The binder covered a mixed surface on the biofilm growth-associated repressor: a largely hydrophobic helix face, the strand and loop leading into it, and a neighbouring helix end where exposed backbone lay beside charged side chains. The binder, a helical protein of 94 residues, met this surface mainly with its first two helices, while the third reached the target's C-terminal tail.

Target sequence: METPAIQETDYNLDAMRGAAYKASSLLKAMGNADRLMLLCQLSQGEHCVSDLEQKVGIGQPTLSQQLGVLREEMLVATRRDGKQIYYRVASAPVLAVLQVLYAQFCAPRPLFNDEAD

Starting binder sequence: NKENEENLAFIEVIAQRAIEAALNDDAASFLFLYGAAKNHAKSFEKREKDKEVVRAVRRIVSMLKEVKREAKKGGGTLKEIYERVAEKFAKEAQ

All structures and outcomes here were computed, and no affinity was measured. Each mutant was made from the best design so far, called the reference, and compared with it.

## Mutant 1: Phe32Asn

Phe32Asn, in helix 2, gave a predicted loss in binding. The phenylalanine had sat among the target's Gln44, Leu95, Leu98, Gln99 and Tyr102, with its backbone hydrogen-bonded to Gln44. With asparagine the binder could not be placed reliably, probably because a small amide was a poor substitute for a ring in so hydrophobic a site.

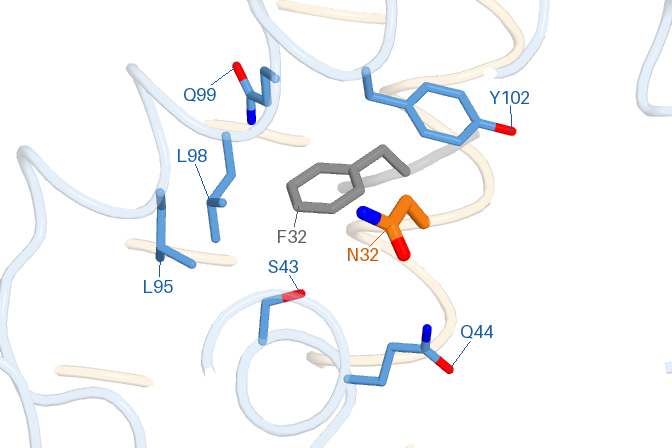
Phe32Asn beside target Gln44, Leu95, Leu98, Gln99 and Tyr102, with the old side chain gray, the new one orange and target residues blue. These views use one predicted model apiece and draw its polar contacts as dashes; only those that persist from model to model count as bonds in the text.

## Mutant 2: Phe10Trp and Lys65Arg

With Phe10Trp and Lys65Arg, the binder was predicted to bind far more tightly, and this became the reference. In helix 1, Phe10 had rested against target Val89, Ala90, Ser91 and Leu95. Tryptophan kept these neighbours, reached Arg88 and Ala92, and hydrogen-bonded to the Val89 backbone. Position 65, in helix 3, went from grazing target Asp117 to having no lasting contact. The indole, with its broader face and NH donor, was the likelier cause, although the edits were not separated.

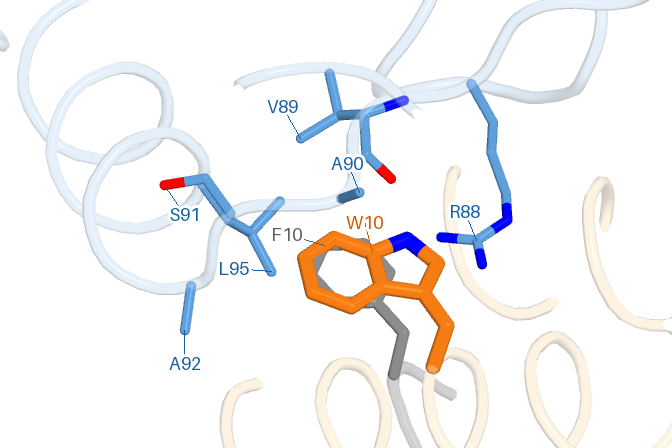
Phe10Trp beside target residues Arg88 to Ala92 and Leu95.

## Mutant 3: Ala28Val

Ala28Val left predicted binding about the same and was not kept. This helix 2 alanine had touched target Ala103, and valine also reached Tyr102 and Ala107. There was evidently room for a larger side chain, but extra contact alone brought no benefit.

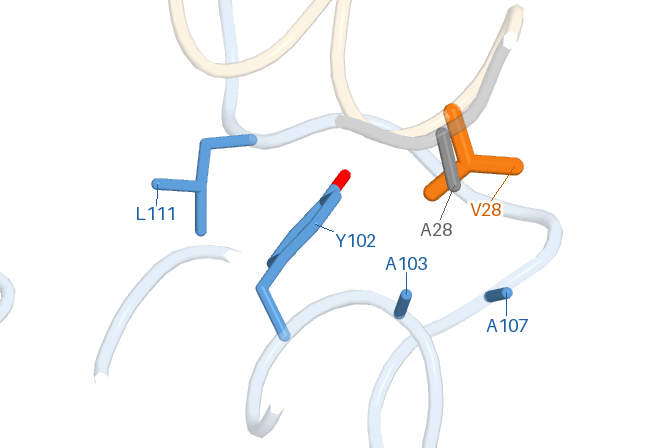
Ala28Val with target Tyr102, Ala103, Ala107 and Leu111.

## Mutant 4: Ser29Thr

Ser29Thr was predicted to weaken binding greatly. Both side chains lay against target Gln99 from helix 2, so the contacts did not explain the result. Threonine's branched side chain may have fitted poorly where the helices approached each other.

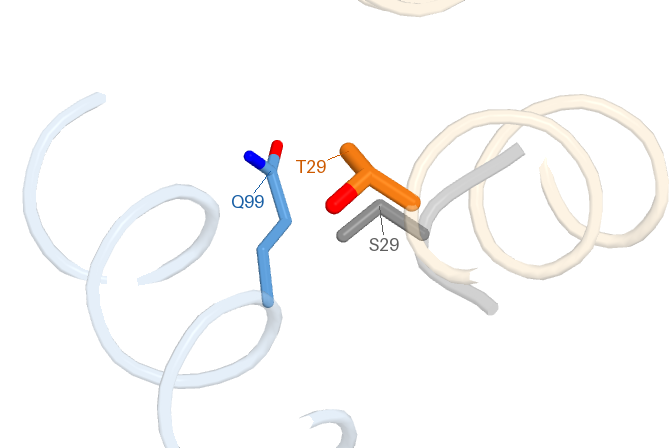
Ser29Thr next to target Gln99.

## Mutant 5: Trp10Tyr and Gly35Tyr

Trp10Tyr with Gly35Tyr made the design far less likely to bind, by the model. Trp10 had spanned target Arg88 to Ala92 and Leu95, while Gly35 in helix 2 had just brushed target Gln44. The mutant had no dependable binding geometry. Tyrosine may have failed to reproduce the indole's fit, or crowded the space that glycine had left open.

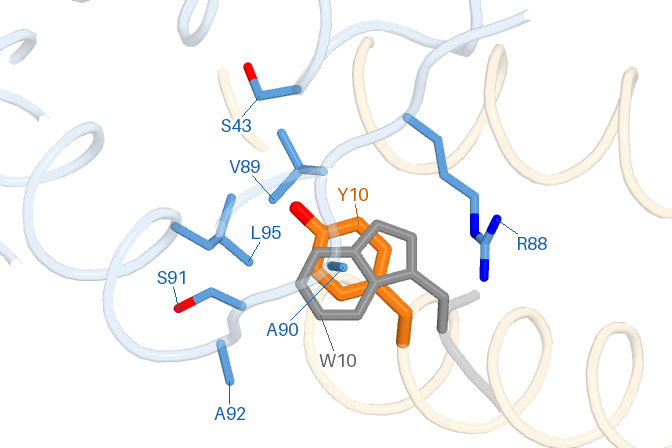
Trp10Tyr with target residues Arg88 to Ala92 and Leu95.

## Mutant 6: His40Gln

His40Gln brought a large predicted loss. From helix 2, the histidine had hydrogen-bonded to the backbone of target Ser43 and Gly45 and leaned against Gly45 and Arg88. Glutamine merely touched Gly45, and the binder's Asn7 also lost its hydrogen bond to target Arg88. The rigid imidazole probably presented its polar atoms to this helix end better than a flexible amide could.

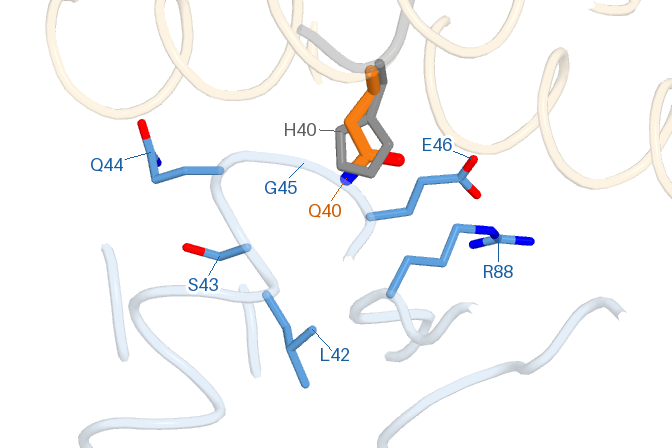
His40Gln near target Ser43, Gly45 and Arg88.

## Mutant 7: Glu3Arg and Phe32Glu

The mutant carrying Glu3Arg and Phe32Glu was predicted to bind much more weakly. Glu3 in helix 1 had lain against target Arg79, and Phe32 against target Gln44, Leu98, Gln99 and Tyr102. No trustworthy complex emerged. Either edit could have been responsible, since one would bring positive charges together and the other would put a carboxylate into hydrophobic surroundings.

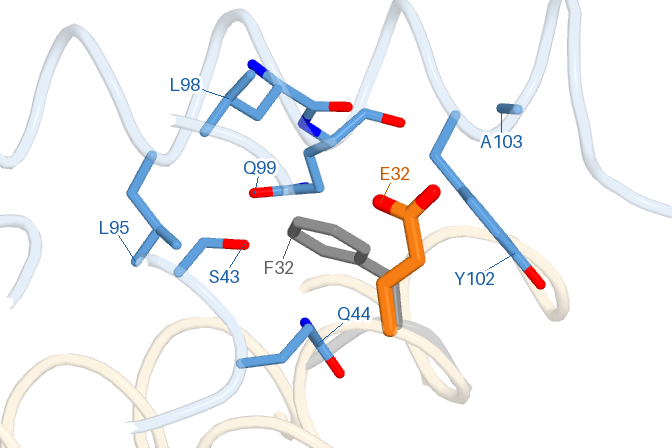
Phe32Glu, superimposed on the reference complex, with target Gln44, Leu95, Leu98, Gln99 and Tyr102.

## Mutant 8: Asn7His

Asn7His was predicted to strengthen binding and was carried into the reference. The helix 1 asparagine had hydrogen-bonded to target Arg88, whereas histidine lay against both Arg88 and Glu46. A flat, polar ring covering these oppositely charged residues seemed to be worth more than the bond it replaced.

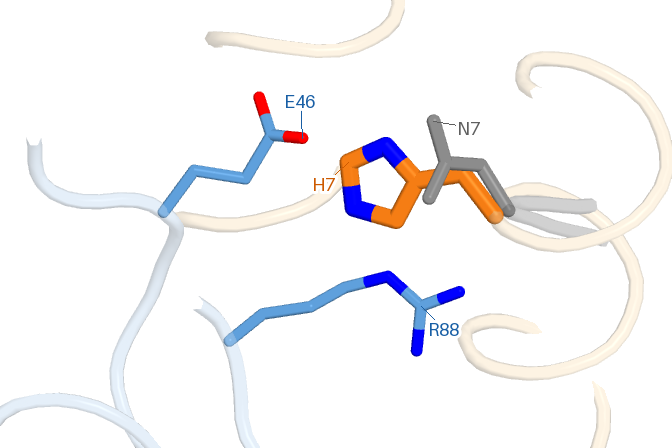
Asn7His with target Glu46 and Arg88.

## Mutant 9: Leu31Met

Leu31Met made no appreciable difference to predicted binding, so the reference stood. From helix 2, both side chains met Leu111 and Phe112 in the target's tail, as might be expected for an exchange between hydrophobic residues of similar size.

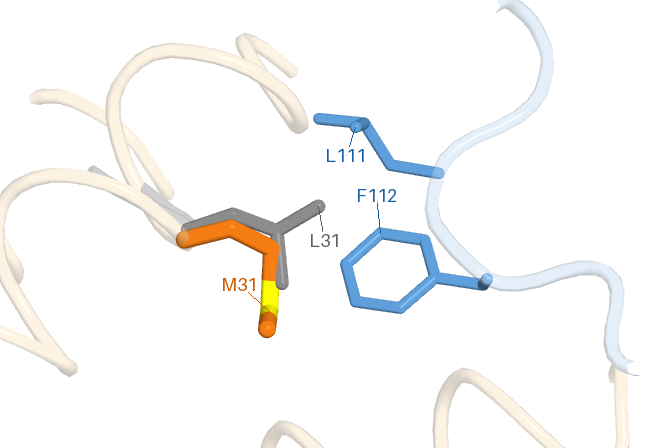
Leu31Met beside target Leu111 and Phe112.

## Mutant 10: His7Phe, Leu31Met and Lys88Glu

Together, His7Phe, Leu31Met and Lys88Glu produced a large predicted loss. Phe7 still met target Glu46 and Arg88, but Met31 came away from the tail, and binder His40 lost its bond to the target's Gly45 backbone. Binder position 88, in helix 4, had no stable contact before or after. Since Leu31Met alone had been neutral, suspicion fell on a nonpolar ring beside charged residues, or on an indirect effect of the charge reversal.

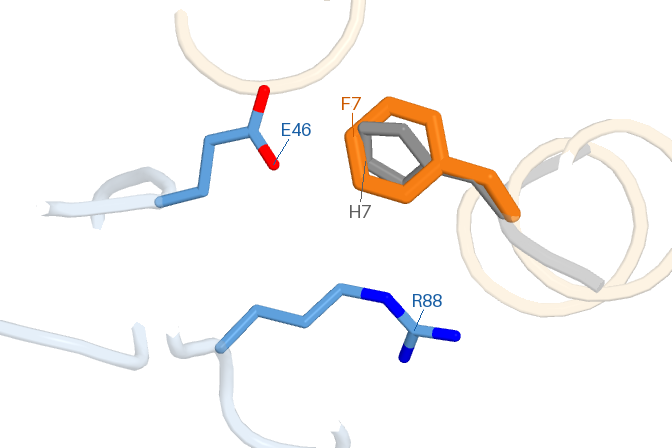
His7Phe with target Glu46 and Arg88.

## Mutant 11: Lys72Arg

The Lys72Arg mutant was predicted to bind about as tightly as the reference and was set aside. Lysine, in helix 3, had touched target Phe112 and hydrogen-bonded to the Ala116 backbone. Arginine retained only the Phe112 contact, while binder Ala27 lost touch with that ring, suggesting that these tail interactions mattered little.

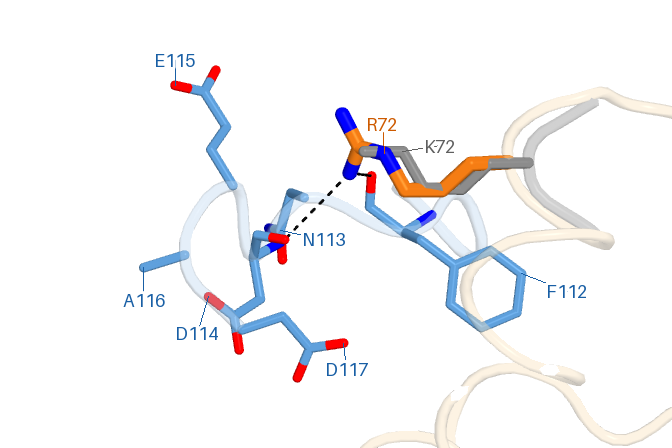
Lys72Arg alongside target residues Phe112 to Asp117.

## Mutant 12: Lys72Val

Lys72Val was also neutral for predicted binding and was not retained. Valine stayed against target Phe112 without the bond to Ala116, and binder Tyr34 picked up a hydrogen bond to target Asp117. Position 72 apparently needed neither length nor positive charge.

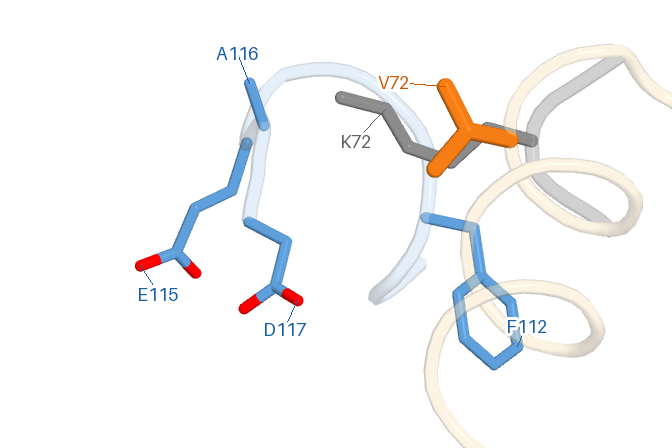
Lys72Val with target Phe112, Glu115, Ala116 and Asp117.

## Mutant 13: Val13Tyr, Leu31Met and Ala71Leu

Val13Tyr, Leu31Met and Ala71Leu gave a predicted gain, and all three entered the reference. Val13 in helix 1 had scarcely reached target Leu95, but tyrosine lay across both Ala92 and Leu95. Binder Asn39 also gained contact with target Gln44. Meanwhile Met31 only grazed target Phe112, and Leu71 in helix 3 lost the contact alanine had made with it. Better coverage of the hydrophobic patch by Tyr13 was a plausible explanation, though that edit was never tested alone.

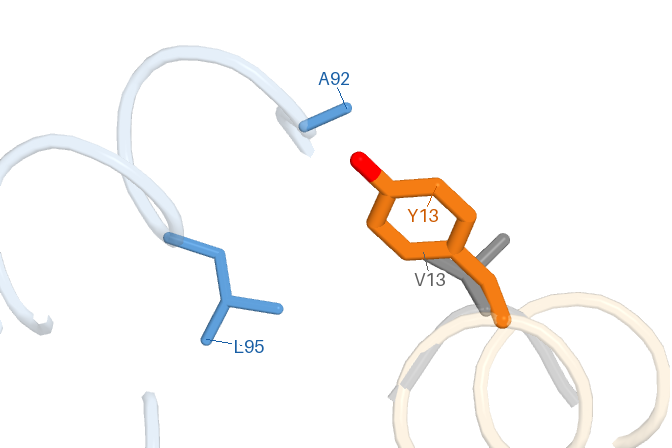
Val13Tyr beside target Ala92 and Leu95.

## Mutant 14: Trp10Met, Tyr13Leu and Leu33Asn

Combining Trp10Met, Tyr13Leu and Leu33Asn was predicted to weaken binding sharply. Met10 touched only target Ala90 and Leu95, with no bond to the Val89 backbone. Leu13 kept target Ala92 but lost Leu95. Asn33, in helix 2, hydrogen-bonded to target Gln99 but also gave up Leu95, as did the binder's Phe32. New contacts from binder Ile14 and Arg17 did not compensate for what looked like a general thinning of hydrophobic cover.

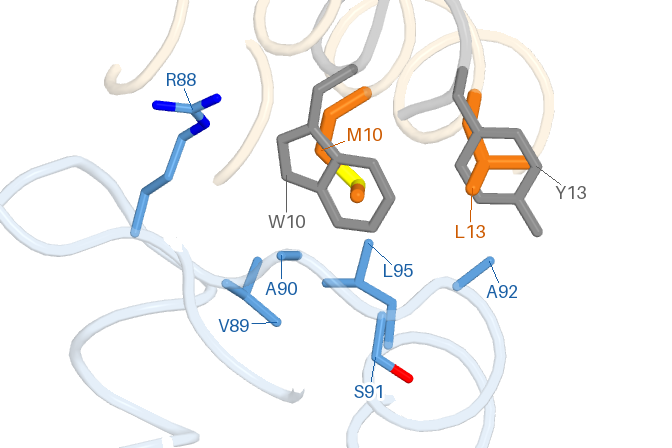
Trp10Met and Tyr13Leu with target residues Arg88 to Ala92 and Leu95.

## Mutant 15: Ser43Lys

Ser43Lys, in the binder's helix 2, left it much less likely to bind, by the model. Serine had hydrogen-bonded to target Glu46, whereas lysine lay against it without forming a salt bridge. Despite the complementary charge, the long side chain was probably ill suited to a partner already within a hydroxyl's reach.

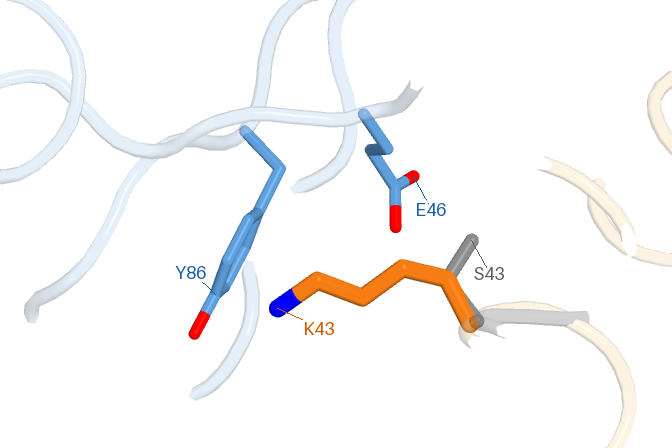
Binder edit Ser43Lys near target Glu46 and Tyr86.

## Mutant 16: His7Phe, Tyr13Asp and Leu71Ala

His7Phe, Tyr13Asp and Leu71Ala led to a large predicted loss. His7 had covered target Glu46 and Arg88, Tyr13 had covered target Ala92 and Leu95, and Leu71 had lacked a regular partner. The mutant's placement was too uncertain to read contacts from. Position 71 simply reverted to its starting residue, so the likelier causes were a charge facing the hydrophobic patch and the loss of polarity at position 7.

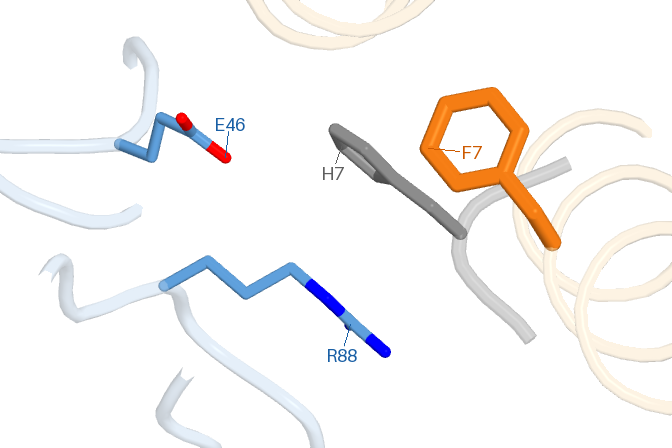
His7Phe beside target Glu46 and Arg88.

## Mutant 17: His40Gln and Ser43His

With His40Gln and Ser43His, the binder was predicted to bind more weakly. Gln40 bonded to the backbone of target Leu42 and Ser43 instead of Ser43 and Gly45, and no longer reached Arg88. His43 lay against target Gly45 and Glu46, replacing serine's bond to Glu46 with one to its backbone. Binder Phe32 and Asn39 also lost their original hydrogen bonds to target Gln44, though Asn39 made another. The rearranged network appeared to be a poorer match.

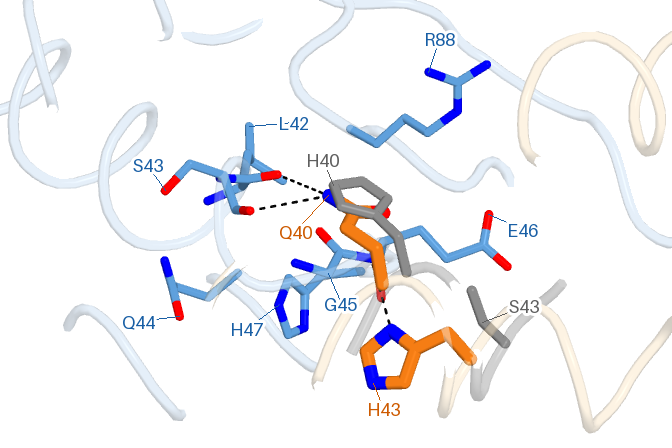
Binder edits His40Gln and Ser43His with target residues Leu42 to His47 and Arg88.

## Mutant 18: His7Asp and Glu12Leu

His7Asp with Glu12Leu was less likely to bind, by the model. Where histidine had rested on both target residues, aspartate formed a salt bridge with Arg88 but also sat near the negative Glu46. Position 12 in helix 1 made no persistent contact in either form. Repulsion and the missing ring may have outweighed the salt bridge, although an indirect effect of Glu12Leu could not be excluded.

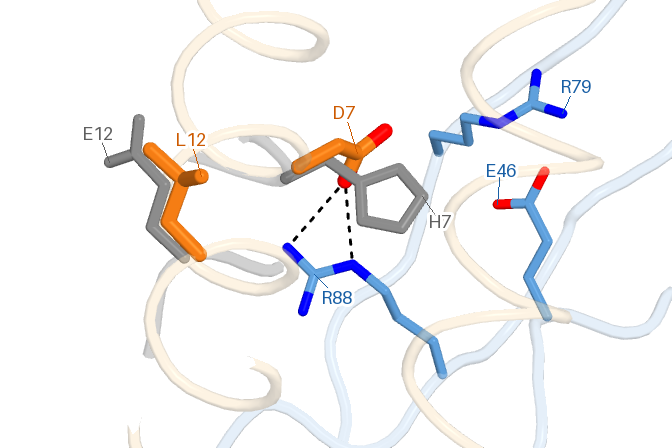
His7Asp and Glu12Leu with target Glu46, Arg79 and Arg88.

## Mutant 19: Trp10Ile, Phe32Tyr and Leu33Arg

Trp10Ile, Phe32Tyr and Leu33Arg were together predicted to weaken binding severely. All the original residues had touched target Leu95, and without them no reliable arrangement of the complex was found. Removing the indole, adding a hydroxyl near target Leu98 and bringing a charge to the hydrophobic face could each have contributed.

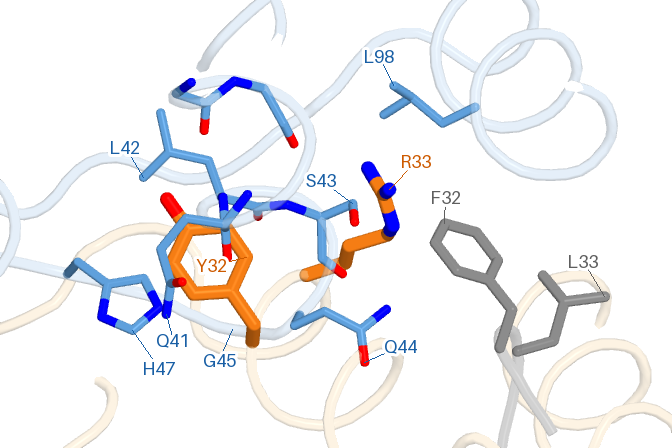
Phe32Tyr and Leu33Arg, superimposed on the reference complex, with target residues including Leu42, Ser43, Gln44 and Leu98.

## The final design and the target's preferences

The best design was mutant 13, which carried Asn7His, Phe10Trp, Val13Tyr, Leu31Met, Lys65Arg and Ala71Leu. It was predicted to bind far more tightly than the starting binder, and its interface was modelled with confidence.

Final binder sequence: NKENEEHLAWIEYIAQRAIEAALNDDAASFMFLYGAAKNHAKSFEKREKDKEVVRAVRRIVSMLREVKRELKKGGGTLKEIYERVAEKFAKEAQ

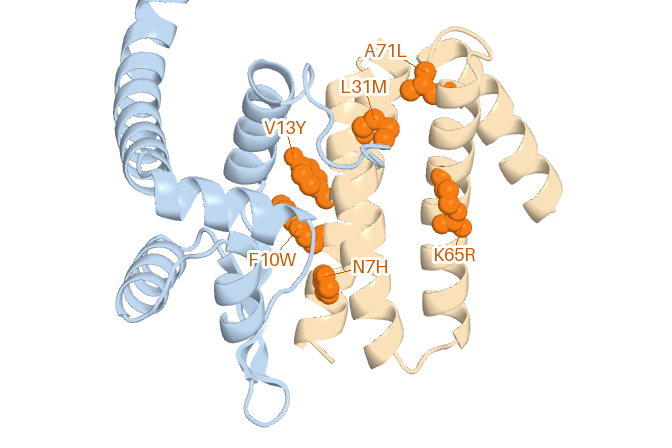
The whole final complex, with the target pale blue, the binder pale orange and side chains that differ from the start as orange spheres.

The predictions favored broad hydrophobic cover around target Leu95, supplied by the binder's Trp10, Tyr13, Phe32 and Leu33, with tryptophan also bonding to the target's Val89 backbone. Of these positions, only 32 was edited alone, but every mutant that put a smaller or charged residue at any of them gave a predicted loss.

On the polar side, the predictions favored compact side chains with suitable geometry: histidine at binder position 7 against target Glu46 and Arg88, histidine at 40 for the exposed backbone at the helix end, serine at 43 for target Glu46, and serine rather than threonine at 29 beside target Gln99. They argued against a nonpolar ring at 7, glutamine at 40, and charges added simply because an opposite charge lay nearby. Binder positions 28, 31 and 72, toward the target's tail, tolerated the single edits tried but offered no predicted gain.